# Designing a minibinder against Rhododendron TTL3-like protein

The target was inactive TPR repeat-containing thioredoxin TTL3-like isoform X1 from Rhododendron vialii.

Target sequence: MLLYNVKLVIRARSQGKDLFNSGRFSDACTTYGEGLKYVLSNSVLYCNRAVCWSKLELWDESVEDCNRALKIQPNYTKALLRRAVSNAKLEHWAEAVRDYEILGRKLPGDNEVAESLLRAQVALKRLRLEEFHNANSTGELEEVSSLHRSKAAISSPGGCGGQPRTSKSRRHKNRSIFQQSTFTKVASR

Starting minibinder: SMIEEVEDEIENDGSLTPFERRFLKLLLRVLKAFQGDGDSADKEAKELFSQMEATFEKIEEEFAKQ

Co-folded model of the target and the binder:
Amino acid sequence: MLLYNVKLVIRARSQGKDLFNSGRFSDACTTYGEGLKYVLSNSVLYCNRAVCWSKLELWDESVEDCNRALKIQPNYTKALLRRAVSNAKLEHWAEAVRDYEILGRKLPGDNEVAESLLRAQVALKRLRLEEFHNANSTGELEEVSSLHRSKAAISSPGGCGGQPRTSKSRRHKNRSIFQQSTFTKVASR
Amino acid sequence: SMIEEVEDEIENDGSLTPFERRFLKLLLRVLKAFQGDGDSADKEAKELFSQMEATFEKIEEEFAKQ
């Protein structure tokens, strides 16, 4: 089981990269997703799929996979950058600023990060001013900004269920070495 | 994390055979390679996986001969 799962992760990364380099981003997303069905959580596969989602302009899906990558590896710079860019595309400026601030501390000499942070900060300020002016001009309701936040995209990529269809190779009755040691506990997870 | 669990097993389980220990060390290196992206990480993982397969065959052979 563990050896087969490692093989599938290796294959998903290689095949996903070939598909991505061929511009077949939807197929690459599917391939990376197949590698993620196994017990080996992998921040790189999530981040690679997030990049594929962003090539398809599916920004919400990109943010979700960045969130999953960052849950496994909180300091993963590539995922932070992808999440910041994707949130900026969604006009989620507060979230984008938060990530760009972290990136600015991790990459203090990076002019593109610094420029992106400034741009996101300006956009956030403009959004908050617009919300204030709209609230004042539409009849004195002090309810804030929900008009601008309620345009959530509904899209969810169809997750496909499905267990790996592994045939049970290696039906050796002498597999007990994985049960005799803590090695078996690691292998069985 | 799985890396920490494998490191703990290598360090603390005195009952590992030499091939079982080698297998866990190879697994640890593959898991660490998976944390990187890029061609060199993928090439390293493929090479280490081939060694894992060979080591696993040795483990099975030892078990069958007991």

All structures and binding effects here were computed rather than measured, and could be mistaken.

## The binder's second helix and the loop after it

For the first design, G36H, predicted affinity rose relative to the start. Like glycine, the loop's new His36 hydrogen-bonded to target Arg13 through its backbone, so its own contacts did not explain the gain. The binder also repositioned: its Leu31 reached target Leu40, while contacts with target Leu2 and Asn42 lapsed. This design became the incumbent.

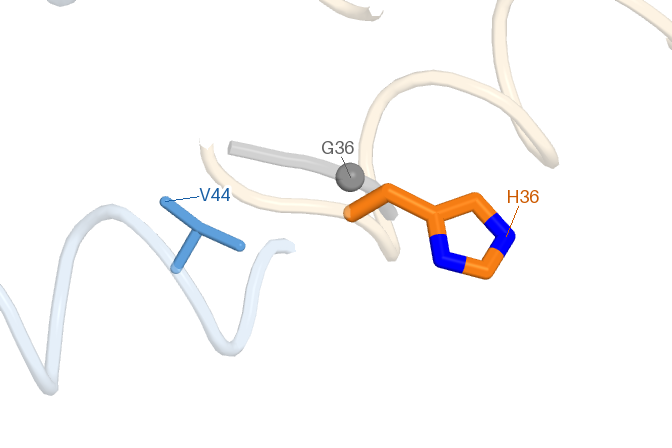
G36H near target Val44, with the old side chain in gray, the new in orange and target residues in blue. Here and below, any dashes link polar atoms that lie close in one sampled model; the text goes by what most predictions agree on, which may be fewer bonds.

With E20K, predicted affinity was higher than the incumbent's. In helix 2, Glu20 had rested against target Phe183, whereas Lys20 lay against target Phe178, an aromatic ring that may suit lysine's long aliphatic stem. Binder Glu9 gained a hydrogen bond to the backbone of target Ile177, and binder Phe23 left target Phe183. The swap was kept.

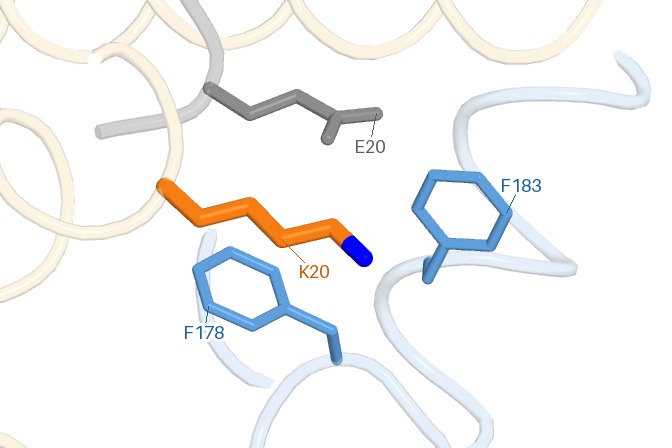
E20K with target Phe178 and Phe183.

The L31Q design behaved in the model as a severely compromised binder and was set aside. Leu31 had no lasting contact in the incumbent; Gln31 touched target Leu40 and Arg189 and hydrogen-bonded to the Val186 backbone. The binder moved, its Glu9 trading target Ser176 and Ile177 for Lys185. This rearrangement may have mattered more than glutamine itself.

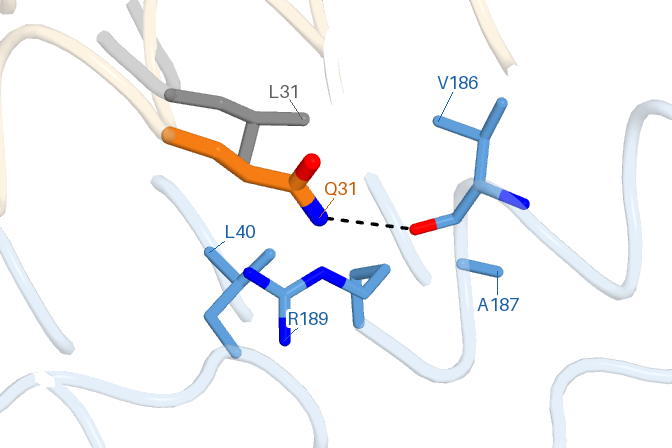
L31Q with target Leu40, Val186, Ala187 and Arg189.

If tested, L27W would be expected to come out behind the incumbent. Leu27 had only grazed target Leu2, Val6 and Ile177, while Trp27 pressed against Leu2, Val6 and Leu40. The added hydrophobic contact did not account for the loss, though the bulky indole may have fitted awkwardly. Leucine stayed.

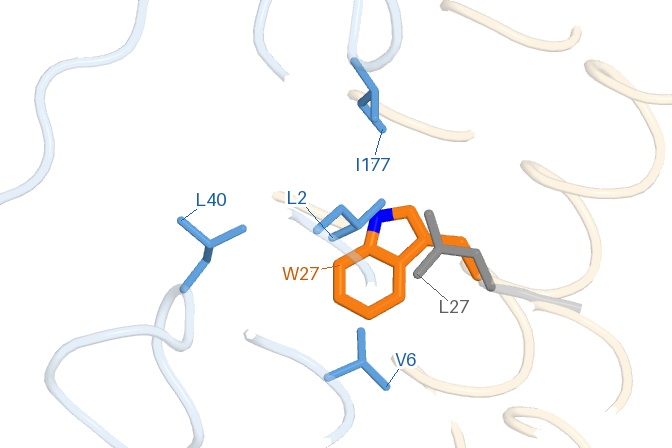
L27W with target Leu2, Val6, Leu40 and Ile177.

In the design combining F23Y, L24Y, F34W and E60K, the predicted interaction was strengthened. In an altered pose, binder Trp34 kept phenylalanine's contacts with target Val6, Val9, Ile10 and Arg13, and added Val39 and a backbone hydrogen bond to Asn42. Binder position 23 exchanged nonpolar contacts with target Leu3 and Phe178 for a hydrogen bond to the Leu3 backbone. Binder position 24 let go of target Ile177 and Phe178, and position 60 stayed off the interface. The larger ring at 34 plausibly covered the hydrophobic patch better, but no swap was isolated. All four were carried forward.

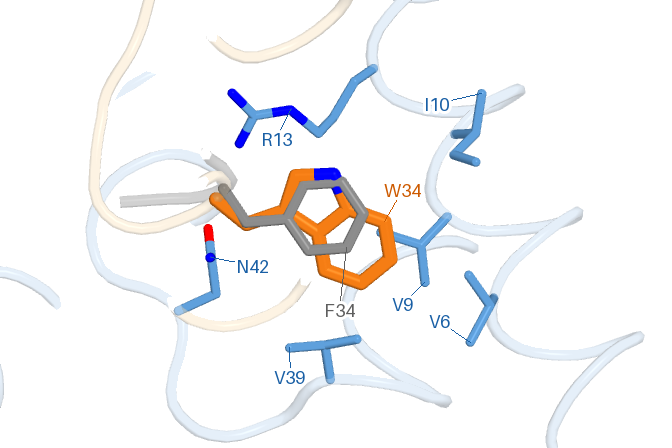
F34W with target Val6, Val9, Ile10, Arg13, Val39 and Asn42.

Judged against that incumbent, L27Y, L31Q and F49L together conferred improved predicted binding. Both helix 2 leucines had made only glancing contact. Now binder Tyr27 sat against target Leu2 and Val6, and Gln31 lay along target Val39 and Leu40, hydrogen-bonding to the latter's backbone. In helix 3, Leu49 retained target Val6, Lys7 and Ile10 but gave up Leu3. As the binder resettled, its Tyr23 and Tyr24 both reached target Leu2. L31Q had fared badly alone, so its value probably depended on its neighbours and the pose. This design became the incumbent.

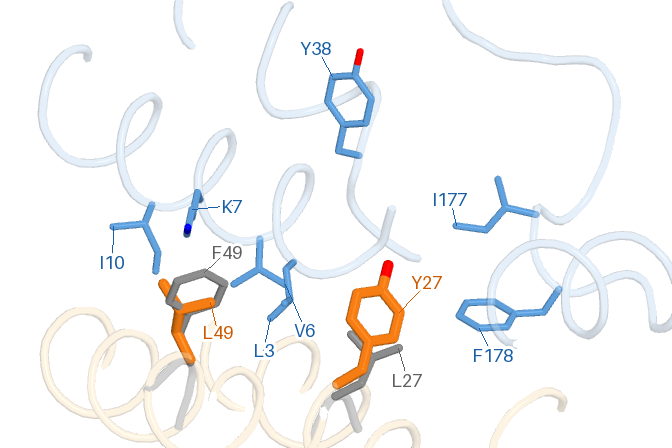
F49L and L27Y, with the old binder overlaid on the new pose, near target Leu3, Val6, Lys7, Ile10 and Tyr38.

## Along the target's N-terminal helix and basic patch

For the design with Q35Y, L49Y and M52F, predicted affinity fell sharply. Binder Tyr49 added target Leu3, Phe52 added target Leu2, and Tyr35 reached target Gln73, whereas Gln35 had skimmed target residues 40 to 44. The binder was displaced, and its Tyr23, Tyr24 and Gln31 lost target Leu3, Phe183 and Val39, respectively. The extra bulk may have levered helix 2 out of place. None was kept.

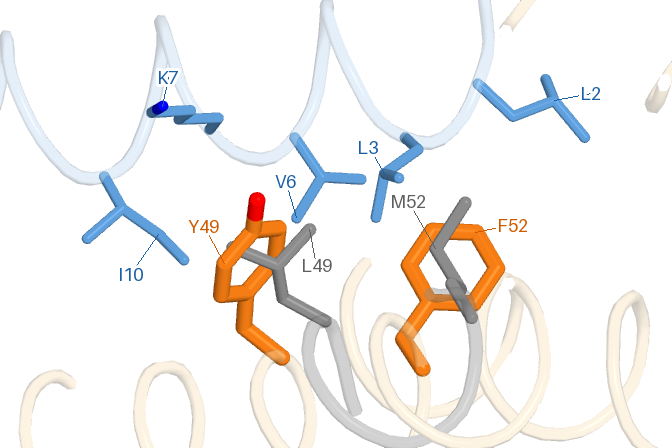
L49Y and M52F with target Leu2, Leu3, Val6, Lys7 and Ile10.

With L16G, L28I, D39A and E53D, predicted affinity was much lower than the incumbent's, and the design was dropped. Binder Ala39 could not keep aspartate's salt bridge to target Lys17, and binder Asp42 lost that partner too. The shorter Asp53 no longer paired with target Lys7 and scarcely reached Leu3. Binder position 16 remained out of contact, and 28 still only brushed target Leu40. The broken charge pairs were the likeliest cause, though glycine could also have loosened the binder's first loop.

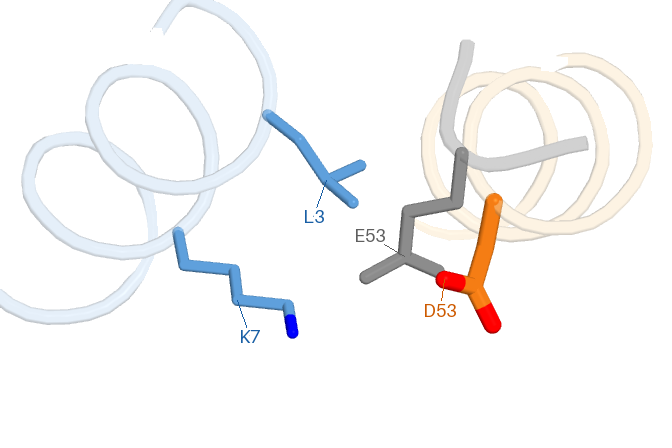
E53D with target Leu3 and Lys7.

The Y24L design behaved in the model much like the incumbent. Binder Tyr24 had touched target Leu2, Phe183 and Ala187, while leucine kept only Phe183, suggesting that the ring's wider reach contributed little. Tyrosine was retained.

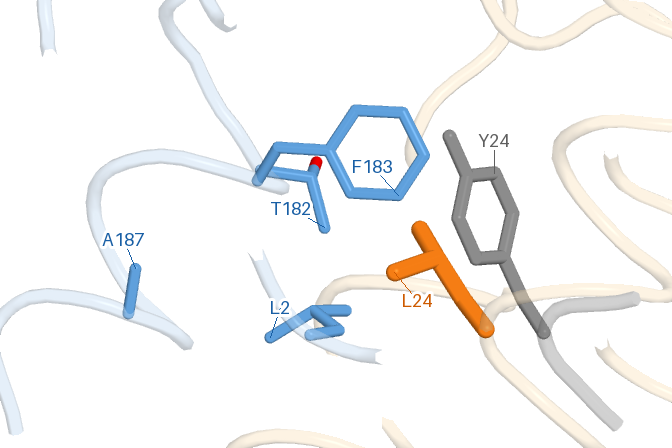
Y24L with target Leu2, Thr182, Phe183 and Ala187.

A design carrying Q31F, D37E, E53P and F56A would be expected to finish far behind the incumbent. It could not be placed reliably on the target, so only the former contacts were informative. Binder Gln31 had hydrogen-bonded to target Leu40, Asp37 had engaged target Val44, Asn48 and Lys78, Glu53 had paired with target Lys7, and Phe56 had covered target Met1 and Leu3. Disturbing any of these could have hurt, as could a proline within helix 3. The design was discarded.

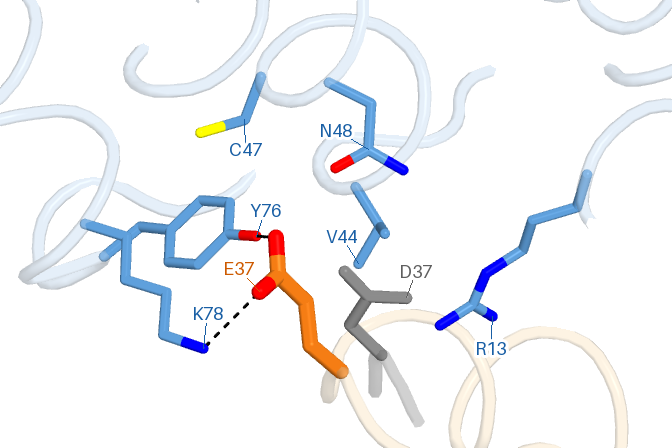
D37E with target Arg13, Val44, Asn48, Tyr76 and Lys78.

## Helix 3, target Ile10 and the target's C-terminus

In the design with G38D, K46R and F63R, the predicted interaction was roughly preserved. Binder Asp38, like glycine, only skirted target Arg13 and Lys17, and Arg46 leaned on target Ile10 as lysine had. Arg63 grazed target Arg189, where phenylalanine had held no contact. Binder Tyr24 gained backbone partners in target Thr184 and Ser188 without evident benefit, and the incumbent stood.

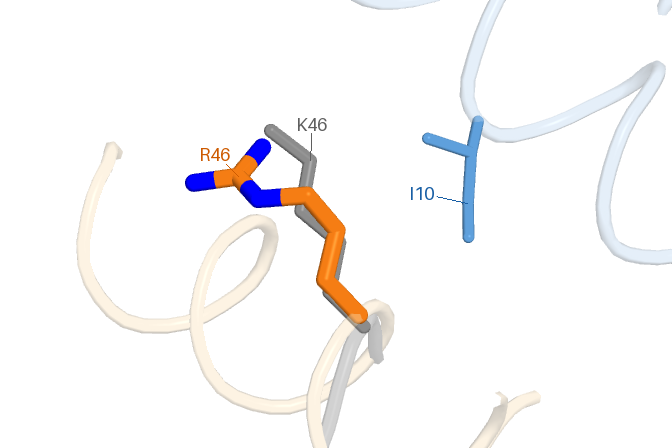
K46R with target Ile10.

Judged against the incumbent, F63R alone conferred no clear change in predicted binding and was not adopted. Unlike phenylalanine, Arg63 hydrogen-bonded to the backbone of target Arg189, while binder Tyr24 lost target Phe183. A bond to a probably mobile chain end may have been worth little.

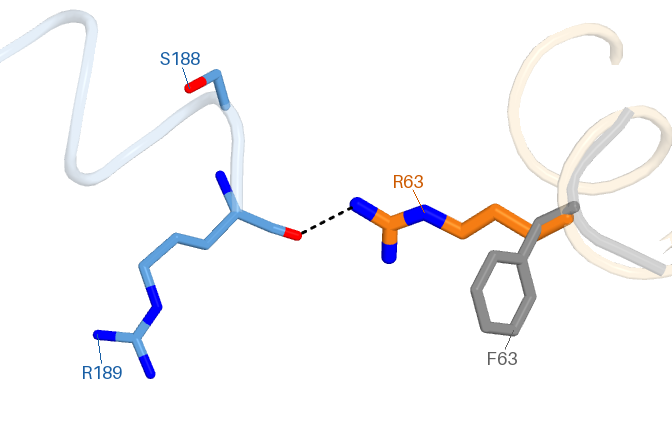
F63R with target Ser188 and Arg189.

For K46E, predicted affinity stayed about level. Binder Glu46 rested on target Ile10 just as lysine and arginine had, suggesting that this contact used the side chain's hydrocarbon stem regardless of charge. Lysine remained.

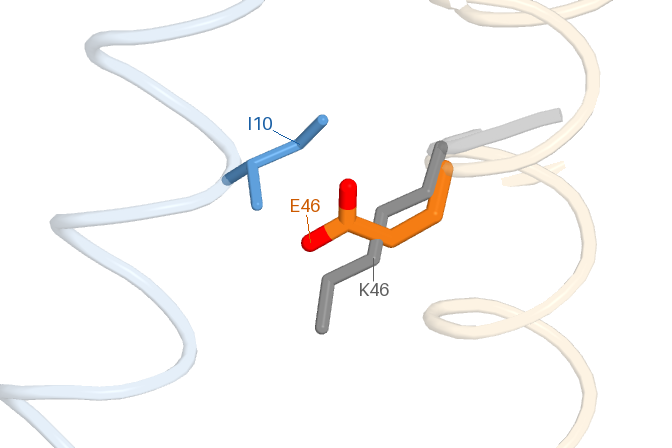
K46E with target Ile10.

With F63M, predicted affinity was similar to the incumbent's, and the swap was left out. Neither side chain held on to the target, consistent with a peripheral position. Binder Asp37 gained a salt bridge to target Arg13, to no apparent advantage.

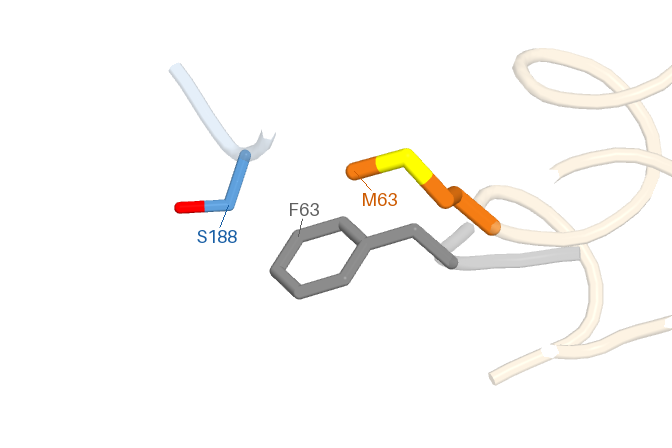
F63M near target Ser188.

## Helix 1 and the acidic residues around the loop

The M2I design behaved in the model as a binder about equivalent to the incumbent. Both side chains lay against target Leu40, which seemed to accept either hydrophobic shape. Methionine was kept.

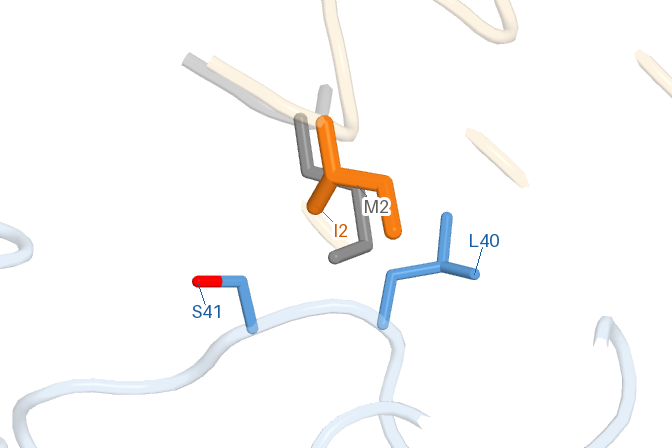
M2I with target Leu40 and Ser41.

If tested, E9K, D37E, D39L and L49N together should, by prediction, trail the incumbent badly. No dependable bound arrangement emerged, and the design was rejected. Binder Glu9 had hardly met target Phe178, but leucine at 39 removed the charge facing target Lys17, and asparagine at 49 put a polar amide where leucine had met target Val6 and Ile10. D37E lengthened the side chain serving target Asn48 and Lys78. It appeared in both designs that could not be placed, but never alone, so its share was unknown.

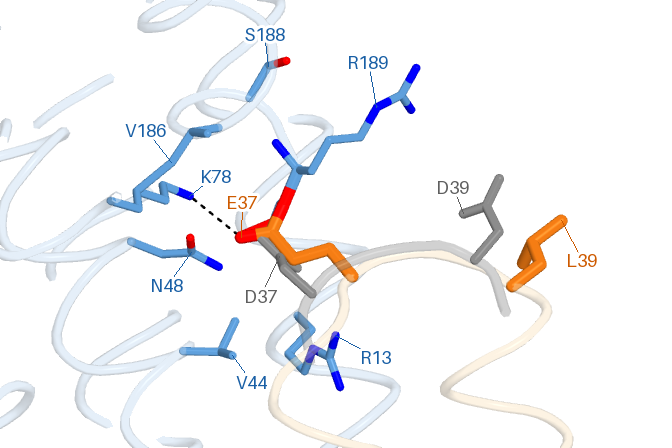
D37E and D39L with target Arg13, Val44, Asn48 and Lys78.

In the I10V design, the predicted interaction was essentially preserved. Shortening binder Ile10 removed its contact with target Phe183, and binder Phe56 lost target Met1, suggesting that neither contact was critical. The incumbent was unchanged.

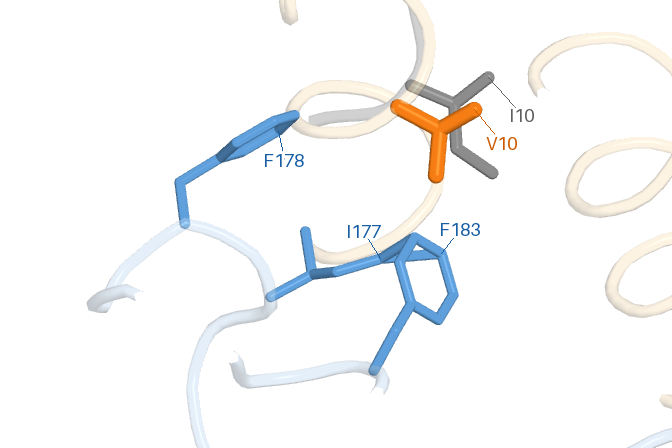
I10V with target Ile177, Phe178 and Phe183.

## The whole interface

The best design was the sixth, carrying E20K, F23Y, L24Y, L27Y, L31Q, F34W, G36H, F49L and E60K. Its predicted binding was far better than the start's, and its interface was modelled with confidence.

Final sequence: SMIEEVEDEIENDGSLTPFKRRYYKLYLRVQKAWQHDGDSADKEAKELLSQMEATFEKIKEEFAKQ

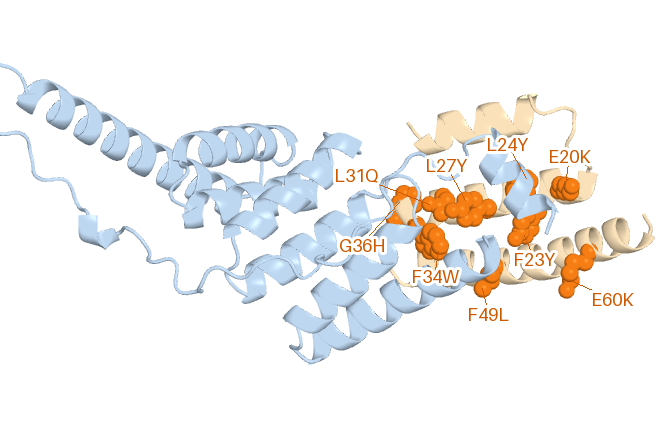
The final complex, with the target pale blue, the binder pale orange and side chains that differ from the start as orange spheres.

The predictions favored covering the target's hydrophobic Leu2, Leu3, Val6, Val9 and Ile10 with binder Tyr23, Tyr27, Trp34, Leu49, Met52 and Phe56. In that setting, binder Gln31 supplied a hydrogen bond to the target's Leu40 backbone. Acidic side chains of suitable length met the surrounding charges: binder Asp37 for target Lys78, Asp39 and Asp42 for Lys17, Asp42 also for Arg13, and Glu53 for Lys7. Histidine at binder position 36 and lysine at 20 each improved predicted binding when introduced alone.

Binder positions 2, 10, 24, 46 and 63 tolerated the swaps tried, and added contacts with the target's C-terminal tail brought no clear predicted gain. The predictions argued against tryptophan at binder position 27. On the weaker evidence of combined swaps, they also disfavored aromatics at both 49 and 52, asparagine at 49, proline in helix 3, and removing or resizing the acids at 37, 39 and 53.